# Nanobody design against a Paraburkholderia recombinase family protein

Target, a recombinase family protein from Paraburkholderia (possibly a single domain): MATGKRIGYARVSTEEQHLDLQLAALEAYGCDRVYSDHGISGGRFDRPGLRAALAAARTGSTLVVWRLDRLGRSLSDLATLVGNLGQRGVRIVSLTESLDTGSASGRFTFHMLAALAEFERG

Starting nanobody (VHH): DVQLVESGGGLVQPGGSLRLSCAASGDIFRIESIGWYRQAPGKQRELVATIFRSGRTIYADSVKGRFTISRDNAKNTVYLQMNSLRPEDTAVYYCNAGTRISPNGMQRYWGQGTLVTVSS

The site on the target comprises a helical stretch (L19, D20, L21, L23, A24, E27, A28), a loop (C31, D32), a strand (R33 to D37) and P48 and G49 in another helix. The nanobody's CDR2 and framework face the helical stretch, while CDR3 pairs backbone to backbone with the strand. Numbering is sequential along each chain and follows no antibody scheme.

All structures and binding outcomes here are computed, and none is measured. Each design mutates the template, the best nanobody so far, and is compared with it.

## 1. R108W

In CDR3, R108 forms a salt bridge and a backbone hydrogen bond with target D32, and hydrogen-bonds to the backbone of target E27 and C31. With tryptophan here, predicted affinity is lower, and the template is unchanged. The complex cannot be placed with confidence, so the new contacts are unknown. A bulky, neutral ring is probably a poor substitute for a cation in this acidic corner.

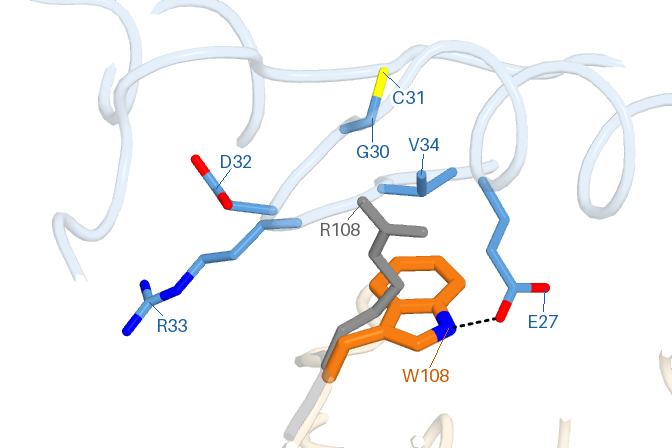
R108W beside target E27 and G30 to V34, with the old side chain gray, the new one orange and the target's residues blue. In every panel, a dashed line is a polar contact in that particular model; the description keeps to bonds found in a majority of the models.

## 2. G105V

G105 in CDR3 only grazes target V34 and Y35. The modelled interaction is about as strong with valine, so the mutation is not kept. V105 rests against target R33 and Y35, while binder N104 loses contact with target P48. The gain and the loss may cancel.

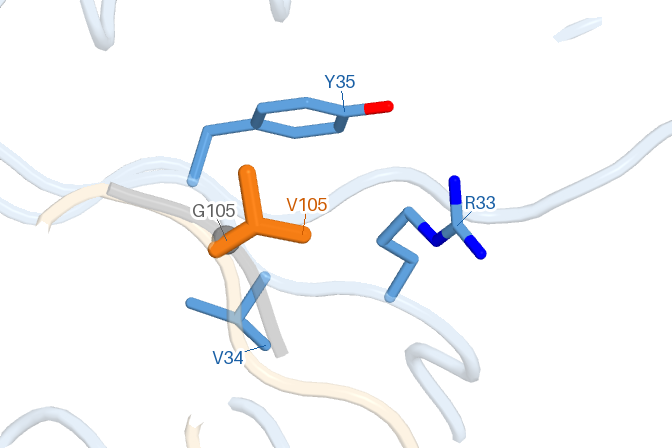
G105V with target R33, V34 and Y35.

## 3. N104H/Q107D/R108K

All three positions lie in CDR3. N104 hydrogen-bonds to the backbone of target S36 and lies against P48 and G49, Q107 hydrogen-bonds to target R33, and R108 grips target E27, C31 and D32. Predicted affinity is higher, and this design becomes the template.

H104 keeps the asparagine's contacts. D107 makes a salt bridge with target R33, and K108 makes one with target E27 in place of the arginine's bridge to D32. CDR2 also resettles: T50 gains a hydrogen bond to target E27, and F52 moves from target D20 to L23 and E27. The complementary charges plausibly help, though no single mutation can be credited.

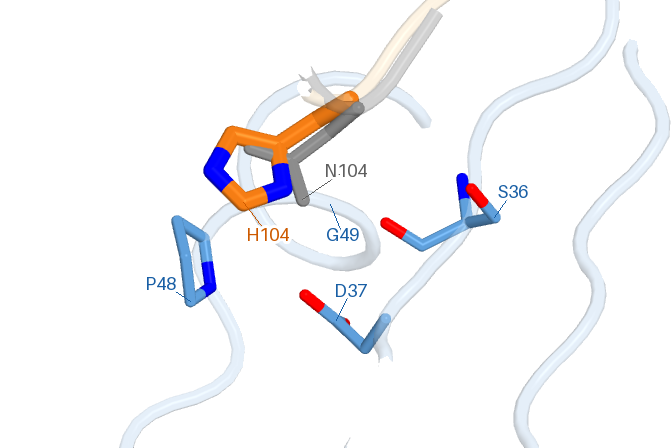
N104H with target S36, D37, P48 and G49.

## 4. T50S/G105R

T50 in CDR2 hydrogen-bonds to target E27 and presses against it, whereas G105 hardly reaches the target's strand. The modelled interaction gets stronger, and both mutations enter the template.

S50 retains the hydrogen bond with a smaller side chain. R105 lies along target R33 and Y35, despite sharing the charge of R33. Its long chain may cover enough surface to outweigh the repulsion, but its effect cannot be separated from that of S50.

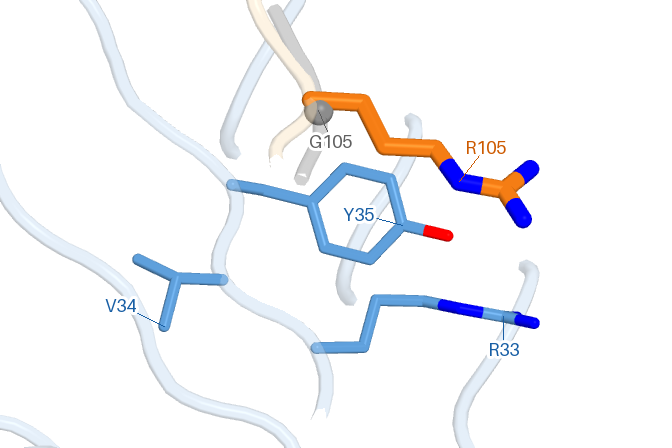
G105R with target R33, V34 and Y35.

## 5. H104T/M106W

These CDR3 residues pair with the target's strand through their backbones, H104 with S36 and M106 with V34. Their side chains touch target G49 and L23, respectively. The design has lower predicted affinity and is set aside.

Both backbone pairings survive. T104 touches target P48 and G49, and W106 touches target L19, L23 and V34 and hydrogen-bonds to S36. However, binder R100 loses its hydrogen bond to target S36, and F52 leaves target E27. The indole may crowd its neighbours, or threonine may replace histidine poorly.

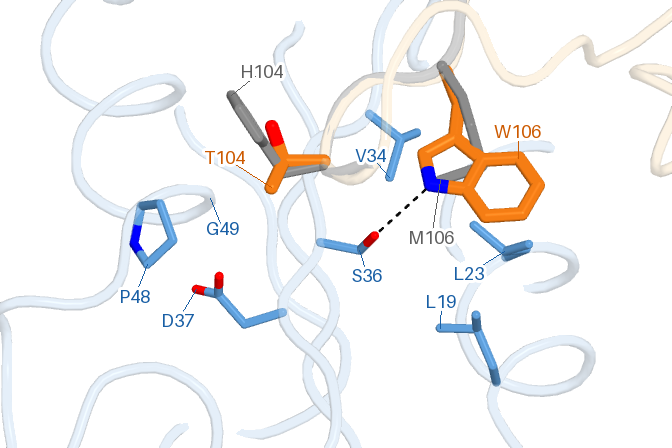
H104T and M106W with target L19, L23, V34, S36, D37, P48 and G49.

## 6. F52L/R105E/D107E

F52 in CDR2 covers target L23, A24 and E27. In CDR3, R105 lies on target R33 and Y35, and D107 forms a salt bridge with that same arginine. The modelled interaction gets weaker, so the template stands.

Both glutamates form salt bridges with target R33, but L52 touches only target D20 and A24. Losing the aromatic ring's cover of the helix is a plausible cost, although the glutamates may also contribute.

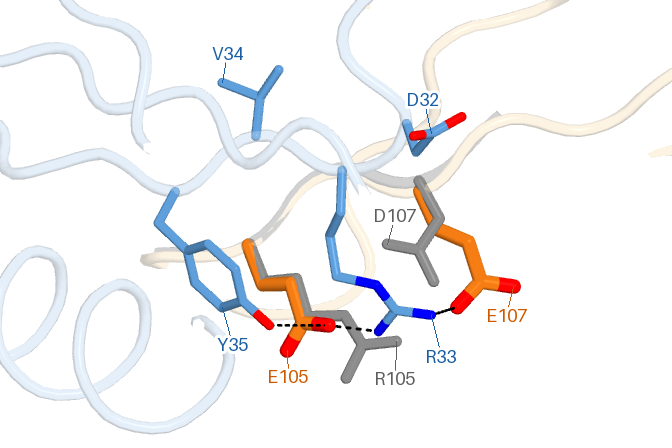
R105E and D107E with target D32, R33, V34 and Y35.

## 7. R56S

R56 in CDR2 leans on target L21. Predicted affinity is lower with serine, and arginine stays. S56 merely brushes target D20, and binder F52 and I58 both lose contact with target E27. Serine seems too short to reach the leucine and steady CDR2 on the helix.

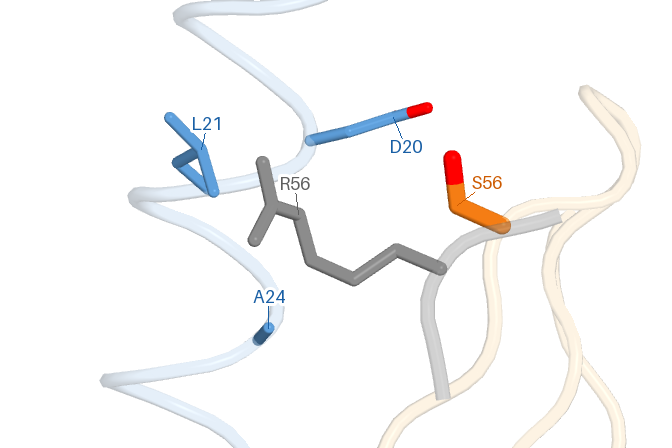
R56S with target D20, L21 and A24.

## 8. E32H/S54G

Binder E32 in CDR1 skims target L23, and S54 in CDR2 hydrogen-bonds to target D20. Predicted affinity is essentially unchanged, and neither mutation is carried forward. H32 settles against target L23, while G54 bonds to target D20 through its backbone. That substitute bond may explain why the serine hydroxyl is dispensable here.

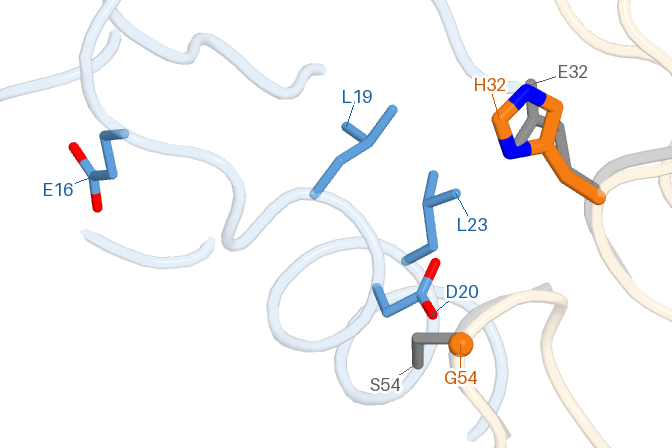
E32H and S54G with target E16, L19, D20 and L23.

## 9. R100Y/P103S

In CDR3, R100 hydrogen-bonds to target S36, and P103 has only glancing contact with target S36 and H38. The modelled interaction holds about level, leaving the template as it is.

Neither new side chain engages the target firmly. Binder H104 gains a hydrogen bond to the backbone of target S36, and binder E32 gains contact with target L23 as M106 loses it. These exchanges may make up for the arginine's lost bond.

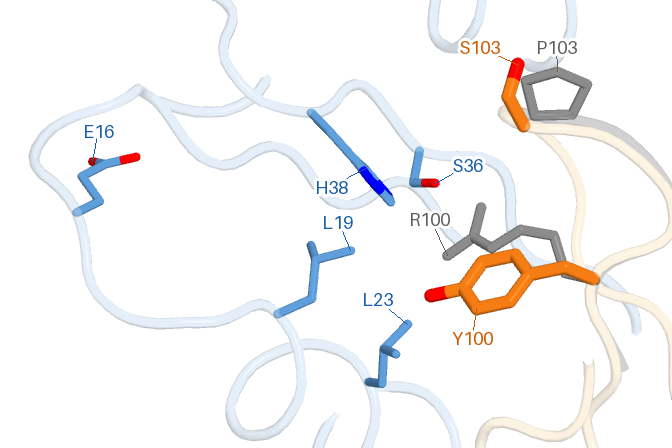
R100Y and P103S with target E16, L19, L23, S36 and H38.

## 10. R56L/H104R

R56 rests on target L21, while H104 pairs with the backbone of target S36 and touches G49. Predicted affinity is lower for this pair, which is dropped. L56 touches target D20 and L21, and R104 keeps the backbone pairing while reaching target P48 and G49. With the old contacts intact, the interface offers no clear explanation.

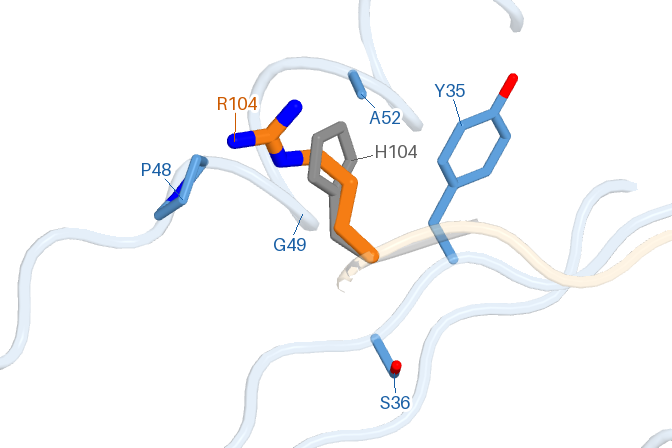
H104R with target Y35, S36, P48, G49 and A52.

## 11. S50T/T99V/R105E

S50 hydrogen-bonds to target E27, T99 in CDR3 has no lasting contact with the target, and R105 lies on target R33 and Y35. There is little change in predicted affinity, and the template is retained.

T50 keeps the hydrogen bond, and V99 stays clear of the target. E105 keeps the arginine's packing and turns repulsion from target R33 into a salt bridge. The charge at 105 may therefore matter little, unless the other mutations mask a benefit.

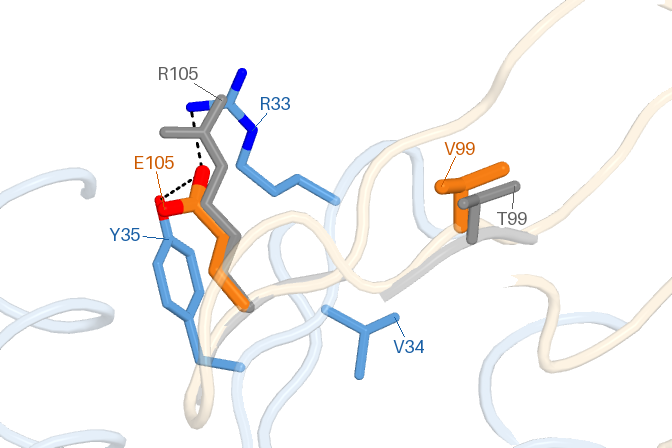
R105E and T99V with target R33, V34 and Y35.

## 12. R56Y

The template's R56 sits against target L21. Tyrosine gives a modelled interaction of similar strength and is not adopted. Y56 touches target L21 and A24. Together with design 7, this suggests that reaching the helix matters more here than carrying a positive charge.

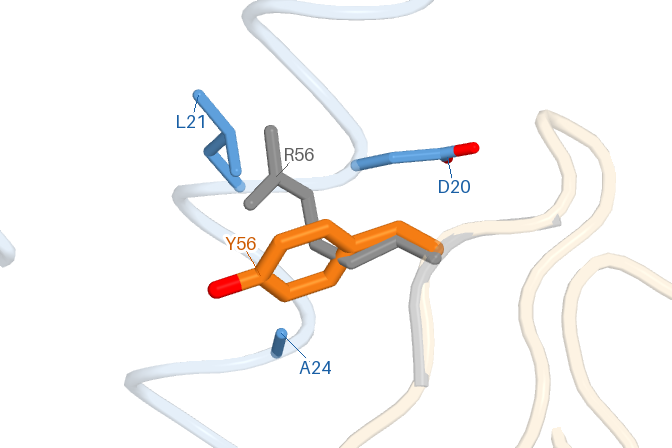
R56Y with target D20, L21 and A24.

## 13. S33T/R56S/R105K

Binder S33 in CDR1 grazes target E27, R56 touches target L21, and R105 lies on target R33 and Y35. Predicted affinity is much lower, and the design is discarded.

T33 and K105 make the same contacts as their predecessors. As in design 7, S56 falls short of target L21 and F52 loses target E27. The serine probably accounts for part of the loss, but the contacts do not show why it is larger this time.

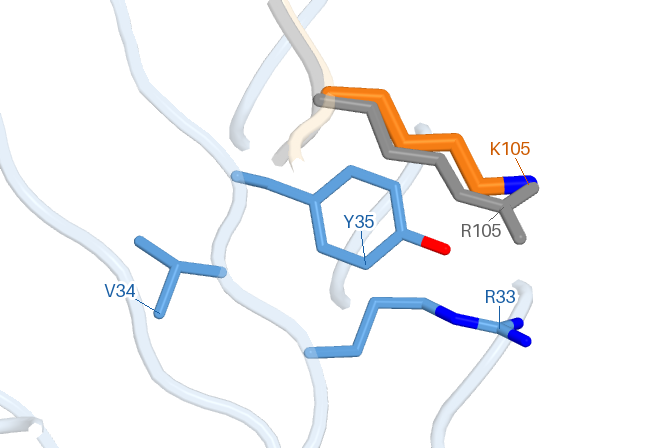
R105K with target R33, V34 and Y35.

## 14. H104A

H104 pairs its backbone with target S36 and touches target G49. The modelled interaction gets weaker with alanine, so histidine remains. A104 preserves the pairing but no longer reaches G49, and binder K108 loses contact with target D32.

The side chain evidently contributes beyond the backbone bond. Threonine and arginine both reach G49 yet appear in designs with lower predicted affinity, so histidine's particular shape may matter, although neither was tried alone.

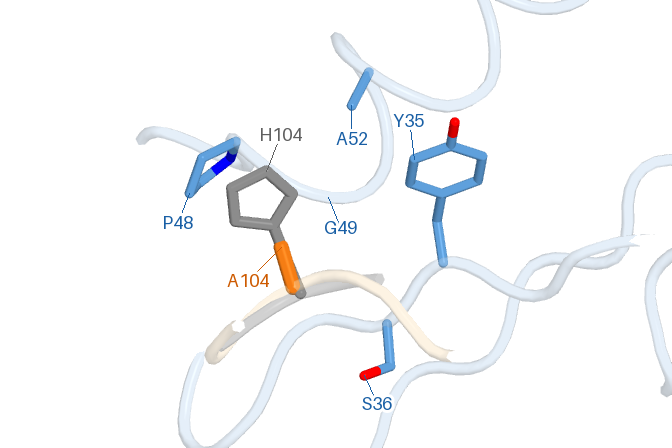
H104A with target Y35, S36, P48, G49 and A52.

## 15. F52Y/S54N/R56L

Within CDR2, F52 covers target L23, A24 and E27, S54 hydrogen-bonds to target D20, and R56 touches target L21. Predicted affinity stays about the same, as does the template.

Y52 rests on target D20, L23 and A24 and hydrogen-bonds to E27 and the L23 backbone. N54 bonds to target D20 through its backbone, and L56 touches target L21 and A24. The tyrosine's new bonds may only repay the cost of burying its hydroxyl. Leucine's tolerance here also points to H104R as the likelier liability in design 10.

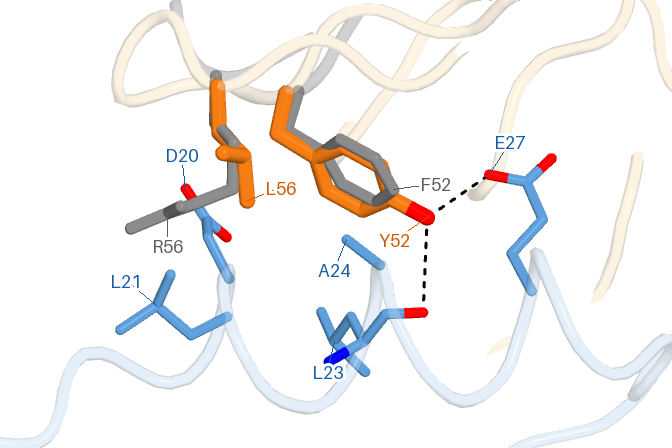
F52Y and R56L with target D20, L21, L23, A24 and E27.

## 16. F52S/R56K

Both residues hold CDR2 against the target's helix, F52 at L23, A24 and E27, and R56 at L21. The modelled interaction gets far weaker, and both mutations are rejected.

The nanobody shifts on the target. S52 makes no stable contact, K56 only brushes target D20, and binder S50 and S54 lose their hydrogen bonds to target E27 and D20. Removing the aromatic ring probably unseats the loop, consistent with design 6, though lysine may share the blame.

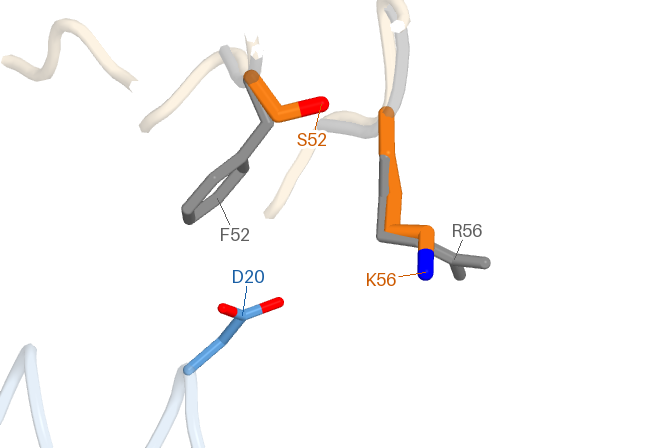
F52S and R56K with target D20, the old binder overlaid on the new pose.

## 17. G98L

G98 in CDR3 has no persistent contact with the target. With leucine, predicted affinity is higher, and this design becomes the template. L98 packs against target L23, while binder K108 trades contact with target D32 for a hydrogen bond to the C31 backbone. Leucine likely fills unused space beside a hydrophobic patch that F52 and M106 already border.

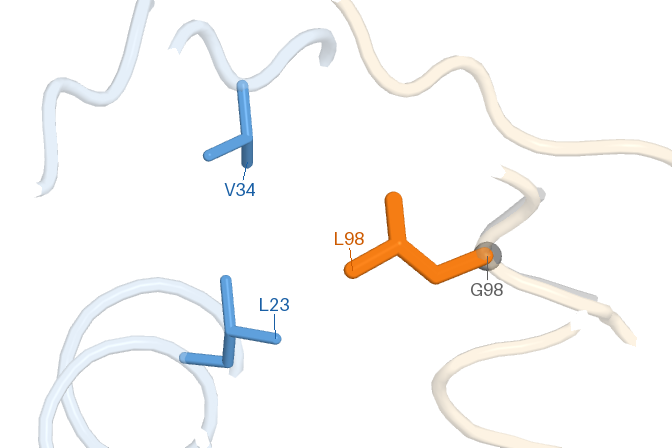
G98L with target L23 and V34.

## What the predictions favor

Design 17 is the best overall, carrying T50S/G98L/N104H/G105R/Q107D/R108K. Its predicted affinity is much higher than the starting nanobody's, and its interface is modelled with confidence.

Final sequence: DVQLVESGGGLVQPGGSLRLSCAASGDIFRIESIGWYRQAPGKQRELVASIFRSGRTIYADSVKGRFTISRDNAKNTVYLQMNSLRPEDTAVYYCNALTRISPHRMDKYWGQGTLVTVSS

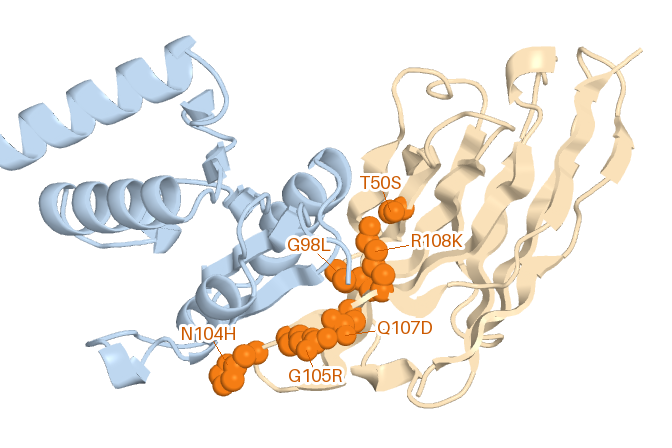
The final complex, with the target pale blue, the binder pale orange and side chains that differ from the start as orange spheres.

The predictions favor hydrophobic cover of target L23, provided by an aromatic ring at binder position 52, leucine at 98 and methionine at 106. Position 56 needs enough bulk to reach target L21, as arginine, tyrosine and leucine do. Target E27 is met by hydrogen bonds from binder Y37 and a small hydroxyl side chain at 50, and by a salt bridge from lysine at 108.

Along the target's strand, the favored arrangement keeps the backbone pairing of binder 104 and 106 with S36 and V34. Histidine at 104 reaches target P48 and G49, and aspartate at 107 pairs with target R33. Position 105 appears to accept a long side chain of either charge against target R33 and Y35.

The models argue against serine at 56, alanine at 104 and tryptophan at 108. Less certainly, because they come only in combinations, they also disfavor a non-aromatic residue at 52, threonine or arginine at 104 and tryptophan at 106.